The binder covers a mostly helical patch of a phosphopantetheine-binding protein from Streptomyces, where hydrophobic side chains lie among polar and charged ones.

The target's sequence: MTALVKEISELWGEYLDGCEVGADDDFFALGGNSLIGIRIIDRVTRDYGVELSVRDFYLAQTPARVAELIEQGRAQR

The starting design, a 78-residue minibinder: SSEKEELIEQIREMIEKLEEYEEDHGFDEDDPIKKFIEDLIEDLKSLENRVESSDEVSEEEREIVEELKDYIYNKILN

Folding the sequences together gives this model.
């Protein structure tokens, strides 16, 4: 698990009441909803300096896939 | 009282704008943005009901609404 994937997993756990979150765990299966999702998207944008769209977040659903999106956003900047 | 009413009005306005946005754009049934907007509307309605039923509005509820306003108006509707 990369450092970024671990960071995203920990971030999700923070918003999901300390739930232990694995790299391939589905955000919505863990009890996430759209309100929590918006807060995470905003936090990622601020912390990593990339624009994470709602569409991309809803399609990614896991910390590993979100981390890939962040890496892609950094490469294009 | 007026704090509660102000918060409810803000939530209702967000719901109205999202409903208009969805009507205006005609998203495909399997478009993730369509599901997201519909889920968001449903979650906002649940939040509205919780605020309406409460005697007091918590600071946490105000902060959540402010965060949602910033995101919805700046990132979704614009």
């Amino acid at each position: 698990m990369t450092a970024l994937v671990k960071e995203i997993s920990e971030l999700w756990g923070e918003y999901l009441d300390g739930c232990e979150v694995g790299a391939d765990d589905d955000f919505f299966a863990l009890g996430g909803n759209s309100l929590i999702g918006i807060r995470i998207i905003d936090r990622v944008t601020r912390d990593y300096g990339v624009e994470l769209s709602v569409r991309d977040f809803y399609l990614a659903q896991t910390p590993a896939r979100v981390a890939e999106l962040i890496e892609q956003g950094r490469a294009q900047r | 009282s007026s704090e509660k009413e102000e918060l409810i009005e803000q939530i209702r306005e967000m719901i109205e704008k999202l409903e208009e946005y969805e009507e205006d754009h005609g998203f495909d049934e399997d478009d993730p943005i369509k599901k997201f907007i519909e889920d968001l509307i449903e979650d906002l309605k649940s939040l509205e009901n919780r605020v309406e039923s409460s005697d007091e509005v918590s600071e946490e509820e105000r902060e959540i609404v402010e965060e949602l306003k910033d995101y919805i108006y700046n990132k979704i509707l614009n």

From the binder's second helix, Phe36 and Leu40 rest against target Ser34 and Ile38, with Phe36 also reaching target Val54 and Tyr58. From its third helix, Leu68 meets target Leu35, and Tyr71 meets target Ile38 and Val54. Binder Asp31 and Glu67 form salt bridges with target Arg55 and Arg39, respectively.

Every structure and outcome here is a computed prediction, not a laboratory measurement. Each variant changes the running best, initially the starting design.

## Position 75

Is changing lysine 75 to arginine a good or bad idea? Neither, really: predicted binding holds steady, so lysine stays. On the third helix, it only grazes target Glu51, whereas arginine forms a salt bridge with target Asp42. Meanwhile binder Ile33 loses contact with target Val54, which may offset the gain.

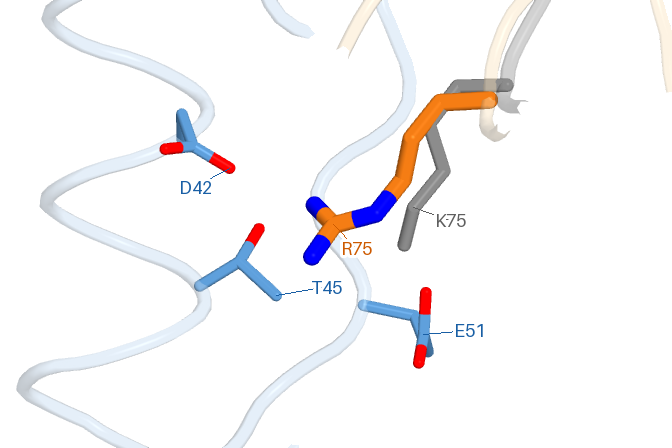
Lysine 75 (gray) to arginine (orange), with target Asp42, Thr45 and Glu51 in blue. These views use one predicted model apiece and draw its polar contacts as dashes; the text counts only contacts that most of the models share.

## Position 33

True or false: changing isoleucine 33 to valine would outperform the running best? False; the two tie in prediction, and isoleucine remains. The smaller side chain, on the second helix, leans on target Arg55 instead of Val54, while binder Leu44 and Leu47 reach target Leu35. The packing seems to shift without net benefit.

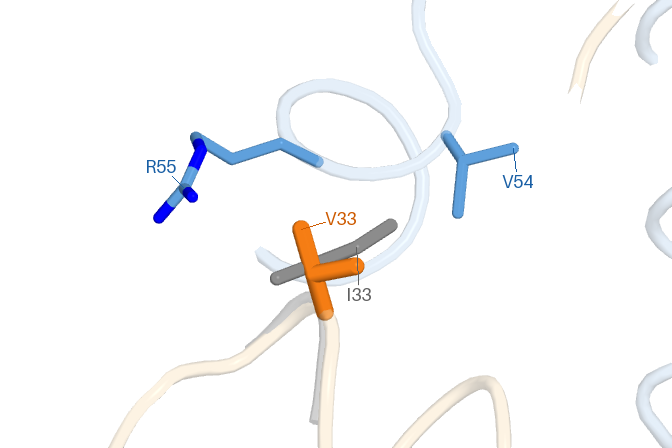
Isoleucine 33 to valine, beside target Val54 and Arg55.

## Positions 33, 39 and 68

What follows from changing isoleucine 33 to leucine, aspartate 39 to alanine and leucine 68 to lysine? Predicted binding becomes far weaker, with no reliable placement of the binder, and all three are dropped. Lysine puts a charge where leucine meets target Leu35, a plausible cost. But the other changes could disturb contact with target Val54, Ser34 and Tyr58, so the cause stays open.

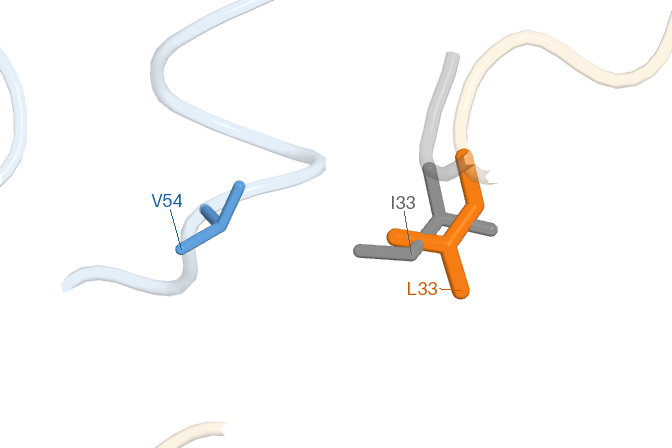
Isoleucine 33 to leucine, overlaid on the earlier pose beside target Val54.

## Positions 36, 68 and 75

Would a variant changing phenylalanine 36 to arginine, leucine 68 to methionine and lysine 75 to asparagine be preferred? No, the running best is expected to bind far better. The variant finds no convincing bound arrangement. Replacing the central ring with a charge beside target Ile38 and Val54 is a likely culprit, though not separable from the two third-helix changes.

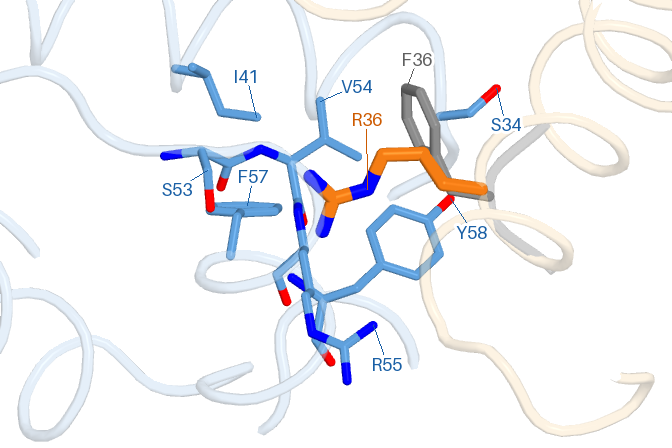
Phenylalanine 36 to arginine, overlaid on the earlier pose near target Ser34, Val54 and Tyr58.

## Positions 39, 40 and 71

Aspartate 39 to leucine, leucine 40 to lysine and tyrosine 71 to aspartate: good idea or bad? Bad; predicted binding drops sharply, the binder's position becomes uncertain, and nothing is kept. Two side chains that cover target Ile38 become charged, and burying charges against a hydrophobic residue is generally costly. Each change's share is unknown.

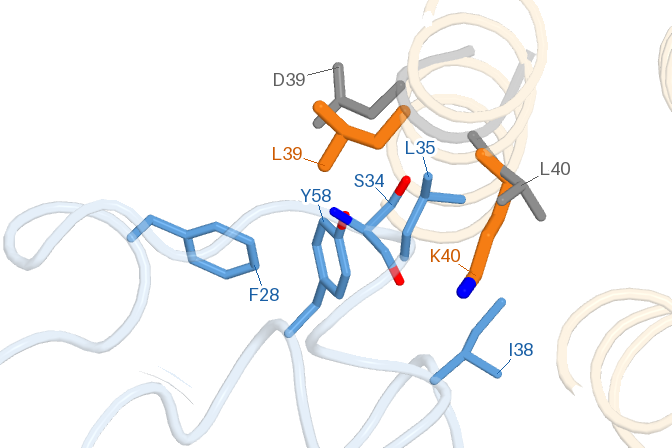
Leucine 40 to lysine and aspartate 39 to leucine, overlaid on the earlier pose near target Ser34, Ile38 and Tyr58.

## Positions 32 and 40

Is it true that changing proline 32 to tyrosine and leucine 40 to tryptophan would beat the running best? No, the variant is predicted to underperform and is set aside. Proline lies against target Arg55 and Leu59, and leucine against target Ser34 and Ile38. Two large rings may crowd this face of the second helix, but there is no dependable structure to check.

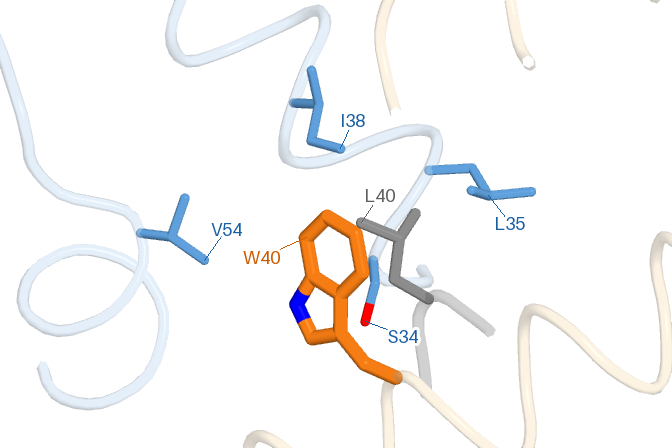
Leucine 40 to tryptophan, with target Ser34, Leu35, Ile38 and Val54.

## Position 40

What does changing leucine 40 to glutamine do to binding? Essentially nothing in the prediction, so leucine stays. Glutamine gives up target Ile38 but still touches target Ser34 and adds hydrogen bonds to it. The polar contacts may repay the lost hydrophobic one.

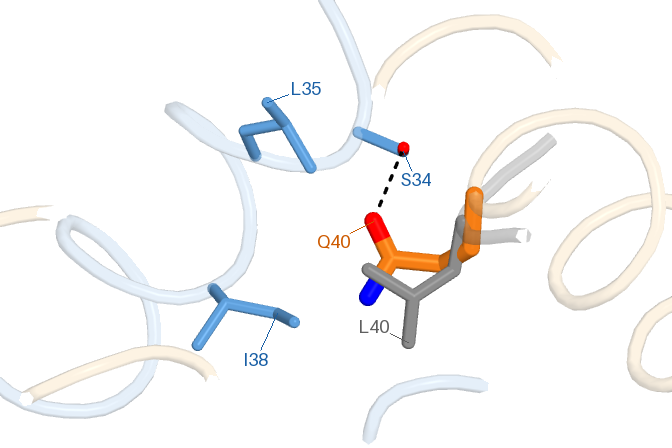
Leucine 40 to glutamine, near target Ser34, Leu35 and Ile38.

## Position 32

Would changing proline 32 to alanine give a variant preferred over the running best? Yes, it is predicted to bind better, and alanine is carried forward. Proline sits against target Arg55 and Leu59, while alanine merely brushes that arginine. Elsewhere, binder Leu44 and Leu47 gain target Leu35, and binder Ile64 gains target Arg39, although binder Ile33 loses target Val54. A smaller residue early in the second helix may let the binder settle differently.

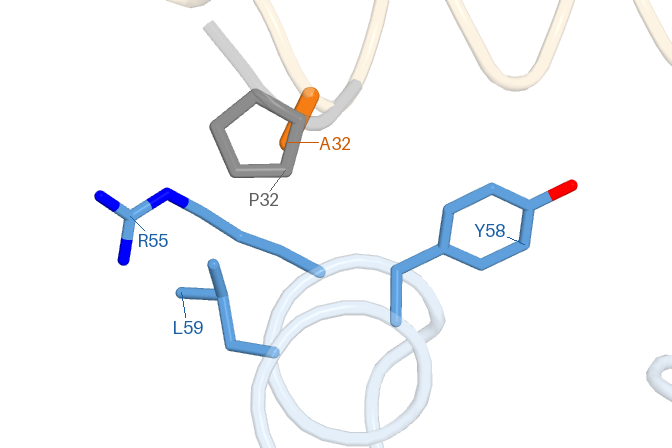
Proline 32 to alanine, beside target Arg55, Tyr58 and Leu59.

## Position 36

Is phenylalanine 36 to tyrosine a good idea or a bad one? A bad one; modelled binding drops, and phenylalanine stays. The ring keeps target Val54 and Tyr58 but loses target Ser34 and Ile38. The added hydroxyl probably fits poorly in this largely hydrophobic spot.

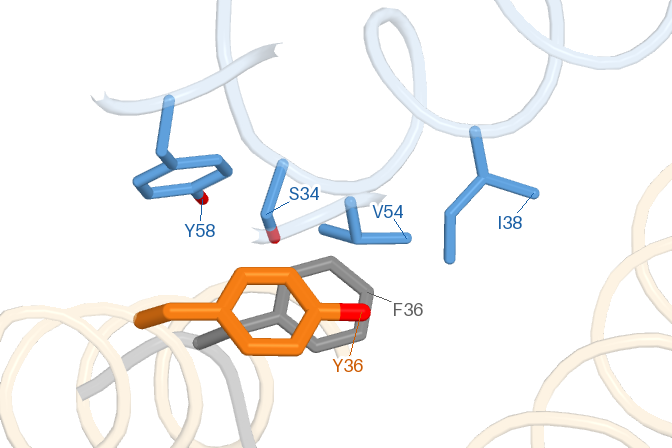
Phenylalanine 36 to tyrosine, among target Ser34, Ile38, Val54 and Tyr58.

## Positions 33 and 43

True or false: isoleucine 33 to valine with aspartate 43 to valine would outperform the running best? True, according to the prediction, and both are kept. Binder Val33 contacts target Val54 and Arg55, where isoleucine only skims the arginine. Further along the helix, Val43 retains target Asn33 but gives up target Leu35 and aspartate's hydrogen bonds to target Ser34.

Among other shifts, binder Phe36 gains a backbone hydrogen bond to that serine, and binder Asp39 trades a hydrogen bond with target Tyr58 for contact with target Asn33. The earlier tie for Val33 alone points toward position 43 or the combination, but that comparison lacks Ala32.

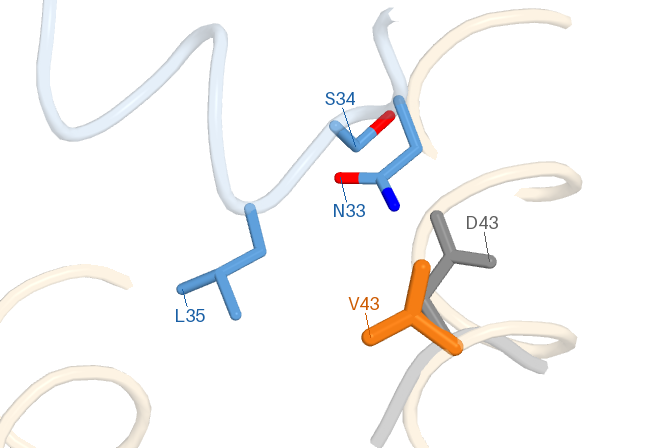
Aspartate 43 to valine, near target Asn33, Ser34 and Leu35.

## Positions 36, 67 and 75

What is the consequence of changing phenylalanine 36 to tyrosine, glutamate 67 to serine and lysine 75 to tyrosine? Computed binding becomes much weaker, no trustworthy complex emerges, and the variant is discarded. Tyr36 is already unfavorable alone. The other changes remove the charges that now pair with target Arg39 and Glu51, which may add to the cost.

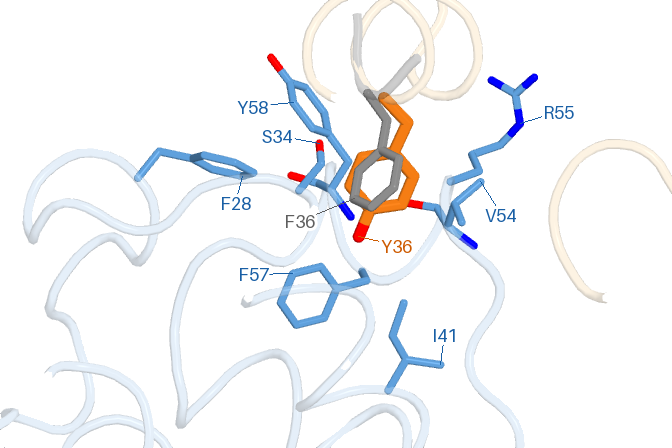
Phenylalanine 36 to tyrosine, overlaid on the earlier pose near target Ser34, Val54 and Tyr58.

## Position 67

Would the glutamate 67 to methionine variant be preferred for engaging the target? No, the running best is predicted to bind better and stands. Methionine still lies along target Arg39 and adds target Ile38, but cannot form the salt bridge. Binder Val43 also gains target Leu35. With contacts both gained and lost, the reason for the decline is unclear.

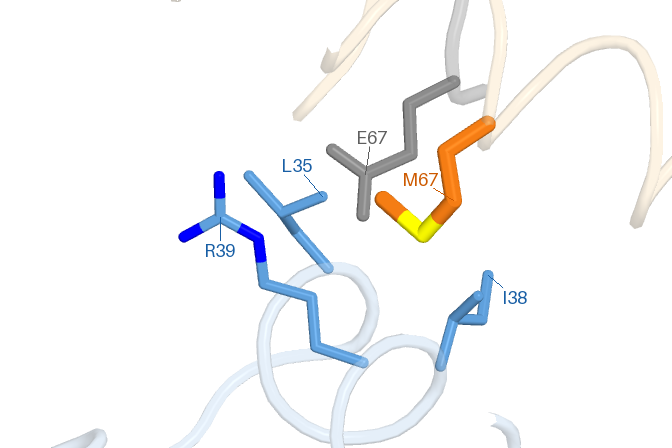
Glutamate 67 to methionine, beside target Leu35, Ile38 and Arg39.

## Position 39

How about aspartate 39 to glutamate, good idea or bad? Bad; predicted binding falls steeply, so aspartate remains. From the second helix, it now touches target Asn33 and Ser34 and hydrogen-bonds to both the serine's side chain and its backbone. Glutamate keeps all but the backbone bond. Since the charge is the same, the extra carbon probably spoils a precise fit.

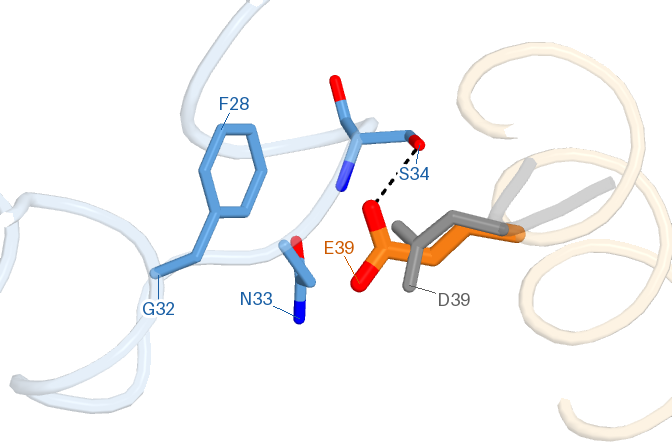
Aspartate 39 to glutamate, with target Phe28, Gly32, Asn33 and Ser34.

## Positions 40, 67 and 71

True or false: leucine 40 to phenylalanine, glutamate 67 to leucine and tyrosine 71 to arginine would together beat the running best? False; the variant is expected to bind far worse and is dropped. Phenylalanine keeps target Ser34 and Ile38, but binder Leu67 makes only glancing contacts in place of the salt bridge to target Arg39. Binder Arg71 pairs with target Asp42 while abandoning target Val54. Binder Phe36 and Asp39 each lose a contact with target Ser34, suggesting a wider disturbance that cannot be pinned on one change.

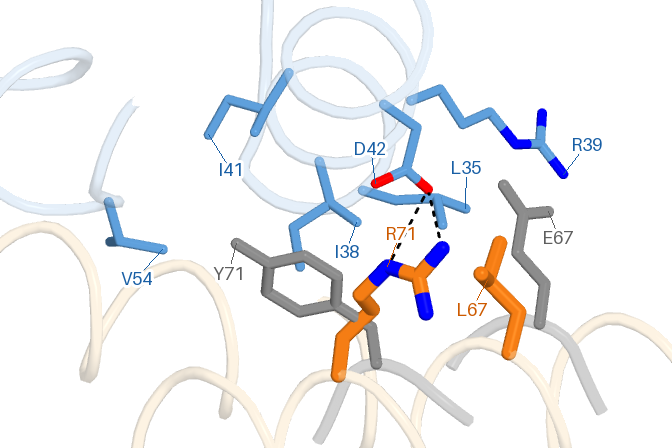
Tyrosine 71 to arginine and glutamate 67 to leucine, near target Ile38, Arg39, Asp42 and Val54.

## Positions 35, 71 and 75

What happens on changing lysine 35 to leucine, tyrosine 71 to phenylalanine and lysine 75 to arginine? Predicted binding becomes stronger, and all three join the running best. The binder's new Leu35 meets target Tyr58, as lysine does, but without a charge. Binder Phe71 keeps target Ile38 and Val54 and adds target Ile41, a hydrophobic cluster that may suit a ring with no hydroxyl. At 75, a salt bridge to target Glu51 gives way to a hydrogen bond with the backbone of target Leu52. That change ties when made alone in the starting design, and the other two are not isolated.

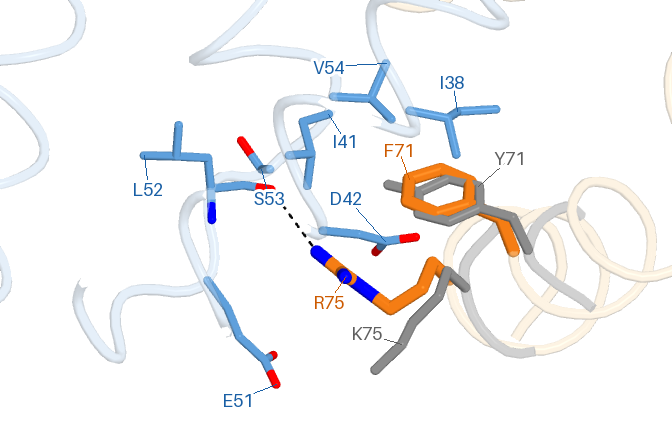
Tyrosine 71 to phenylalanine and lysine 75 to arginine, with target Ile38, Ile41, Glu51, Leu52 and Val54.

## Position 43

Would changing valine 43 to glutamine be preferable to the running best? Yes, modelled binding is better, and glutamine is adopted. It keeps target Asn33 and extends to target Leu35, so a longer, neutral polar side chain seems to suit this mixed surface. On the third helix, binder Glu67, Leu68 and Ile76 gain contact with target Asp42, Ile38 and Val54, respectively.

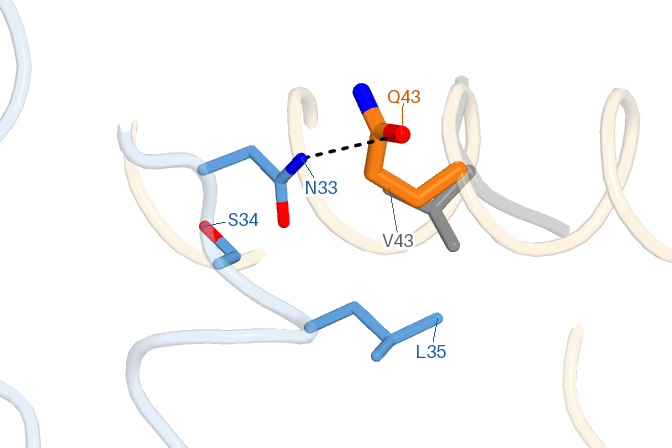
Valine 43 to glutamine, beside target Asn33, Ser34 and Leu35.

## Position 39 again

Is it a good or bad idea to change aspartate 39 to tyrosine? Bad; expected binding drops greatly, and aspartate stays. The variant cannot be placed on the target with any certainty. A bulky ring presumably cannot reproduce the short side chain's hydrogen bonds to target Ser34.

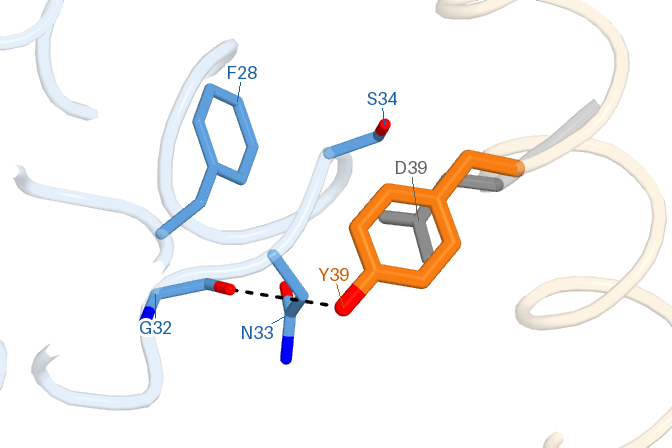
Aspartate 39 to tyrosine, near target Phe28, Gly32, Asn33 and Ser34.

## Position 67 again

True or false: glutamate 67 to leucine would outperform the running best? False; they are predicted to tie, and glutamate remains. Leucine loses the salt bridge to target Arg39, but adds target Ile38 and removes a negative charge close to target Asp42. These effects may cancel. Methionine's poorer result could reflect its shape or the earlier design it sits in.

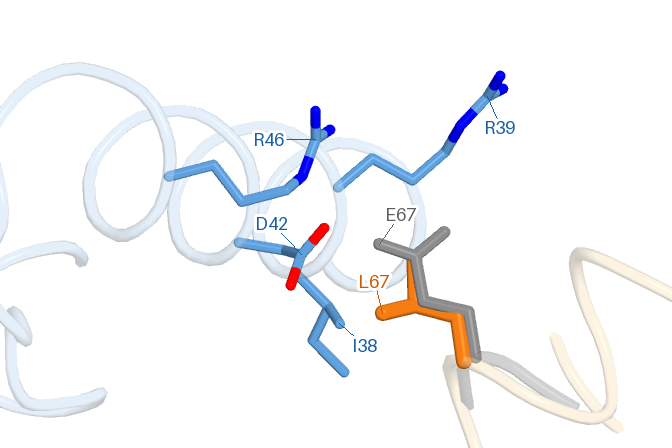
Glutamate 67 to leucine, with target Ile38, Arg39, Asp42 and Arg46.

## What this target wants

The best design overall: SSEKEELIEQIREMIEKLEEYEEDHGFDEDDAVKLFIEDLIEQLKSLENRVESSDEVSEEEREIVEELKDFIYNRILN

It carries Ala32, Val33, Leu35, Gln43, Phe71 and Arg75, has a confidently modelled interface, and is predicted to bind far better than the start.

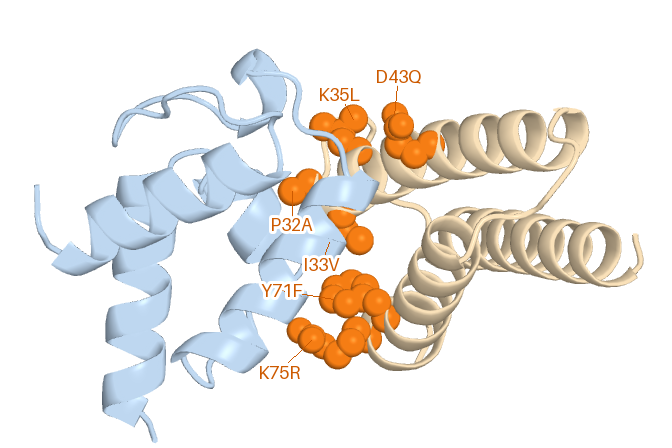
The whole final complex, with the target pale blue, the binder pale orange and side chains that differ from the start as orange spheres.

The predictions favor a hydrophobic center, with binder Phe36 and Phe71 over target Ile38 and Val54, supported by binder Leu40 and Leu68. Position 40 also tolerates glutamine, at least in the starting design. Beside this center they favor the short Asp39, hydrogen-bonded to target Ser34, and a neutral Gln43 spanning target Asn33 and Leu35.

At the edges, they favor a small residue at binder position 32. Binder Val33, Leu35 and Arg75 fit against target Arg55, Tyr58 and Leu52, respectively, though like Phe71 they arrive only in combined changes. Binder Asp31 keeps its salt bridge to target Arg55 but is never varied, and position 67 accepts glutamate or leucine.

The predictions argue against tyrosine at 36, longer or bulkier side chains at 39, and methionine at 67. Less certainly, because the evidence comes from grouped changes, they also disfavor large rings at 32 and 40, and charges at the central positions 36, 40, 68 and 71.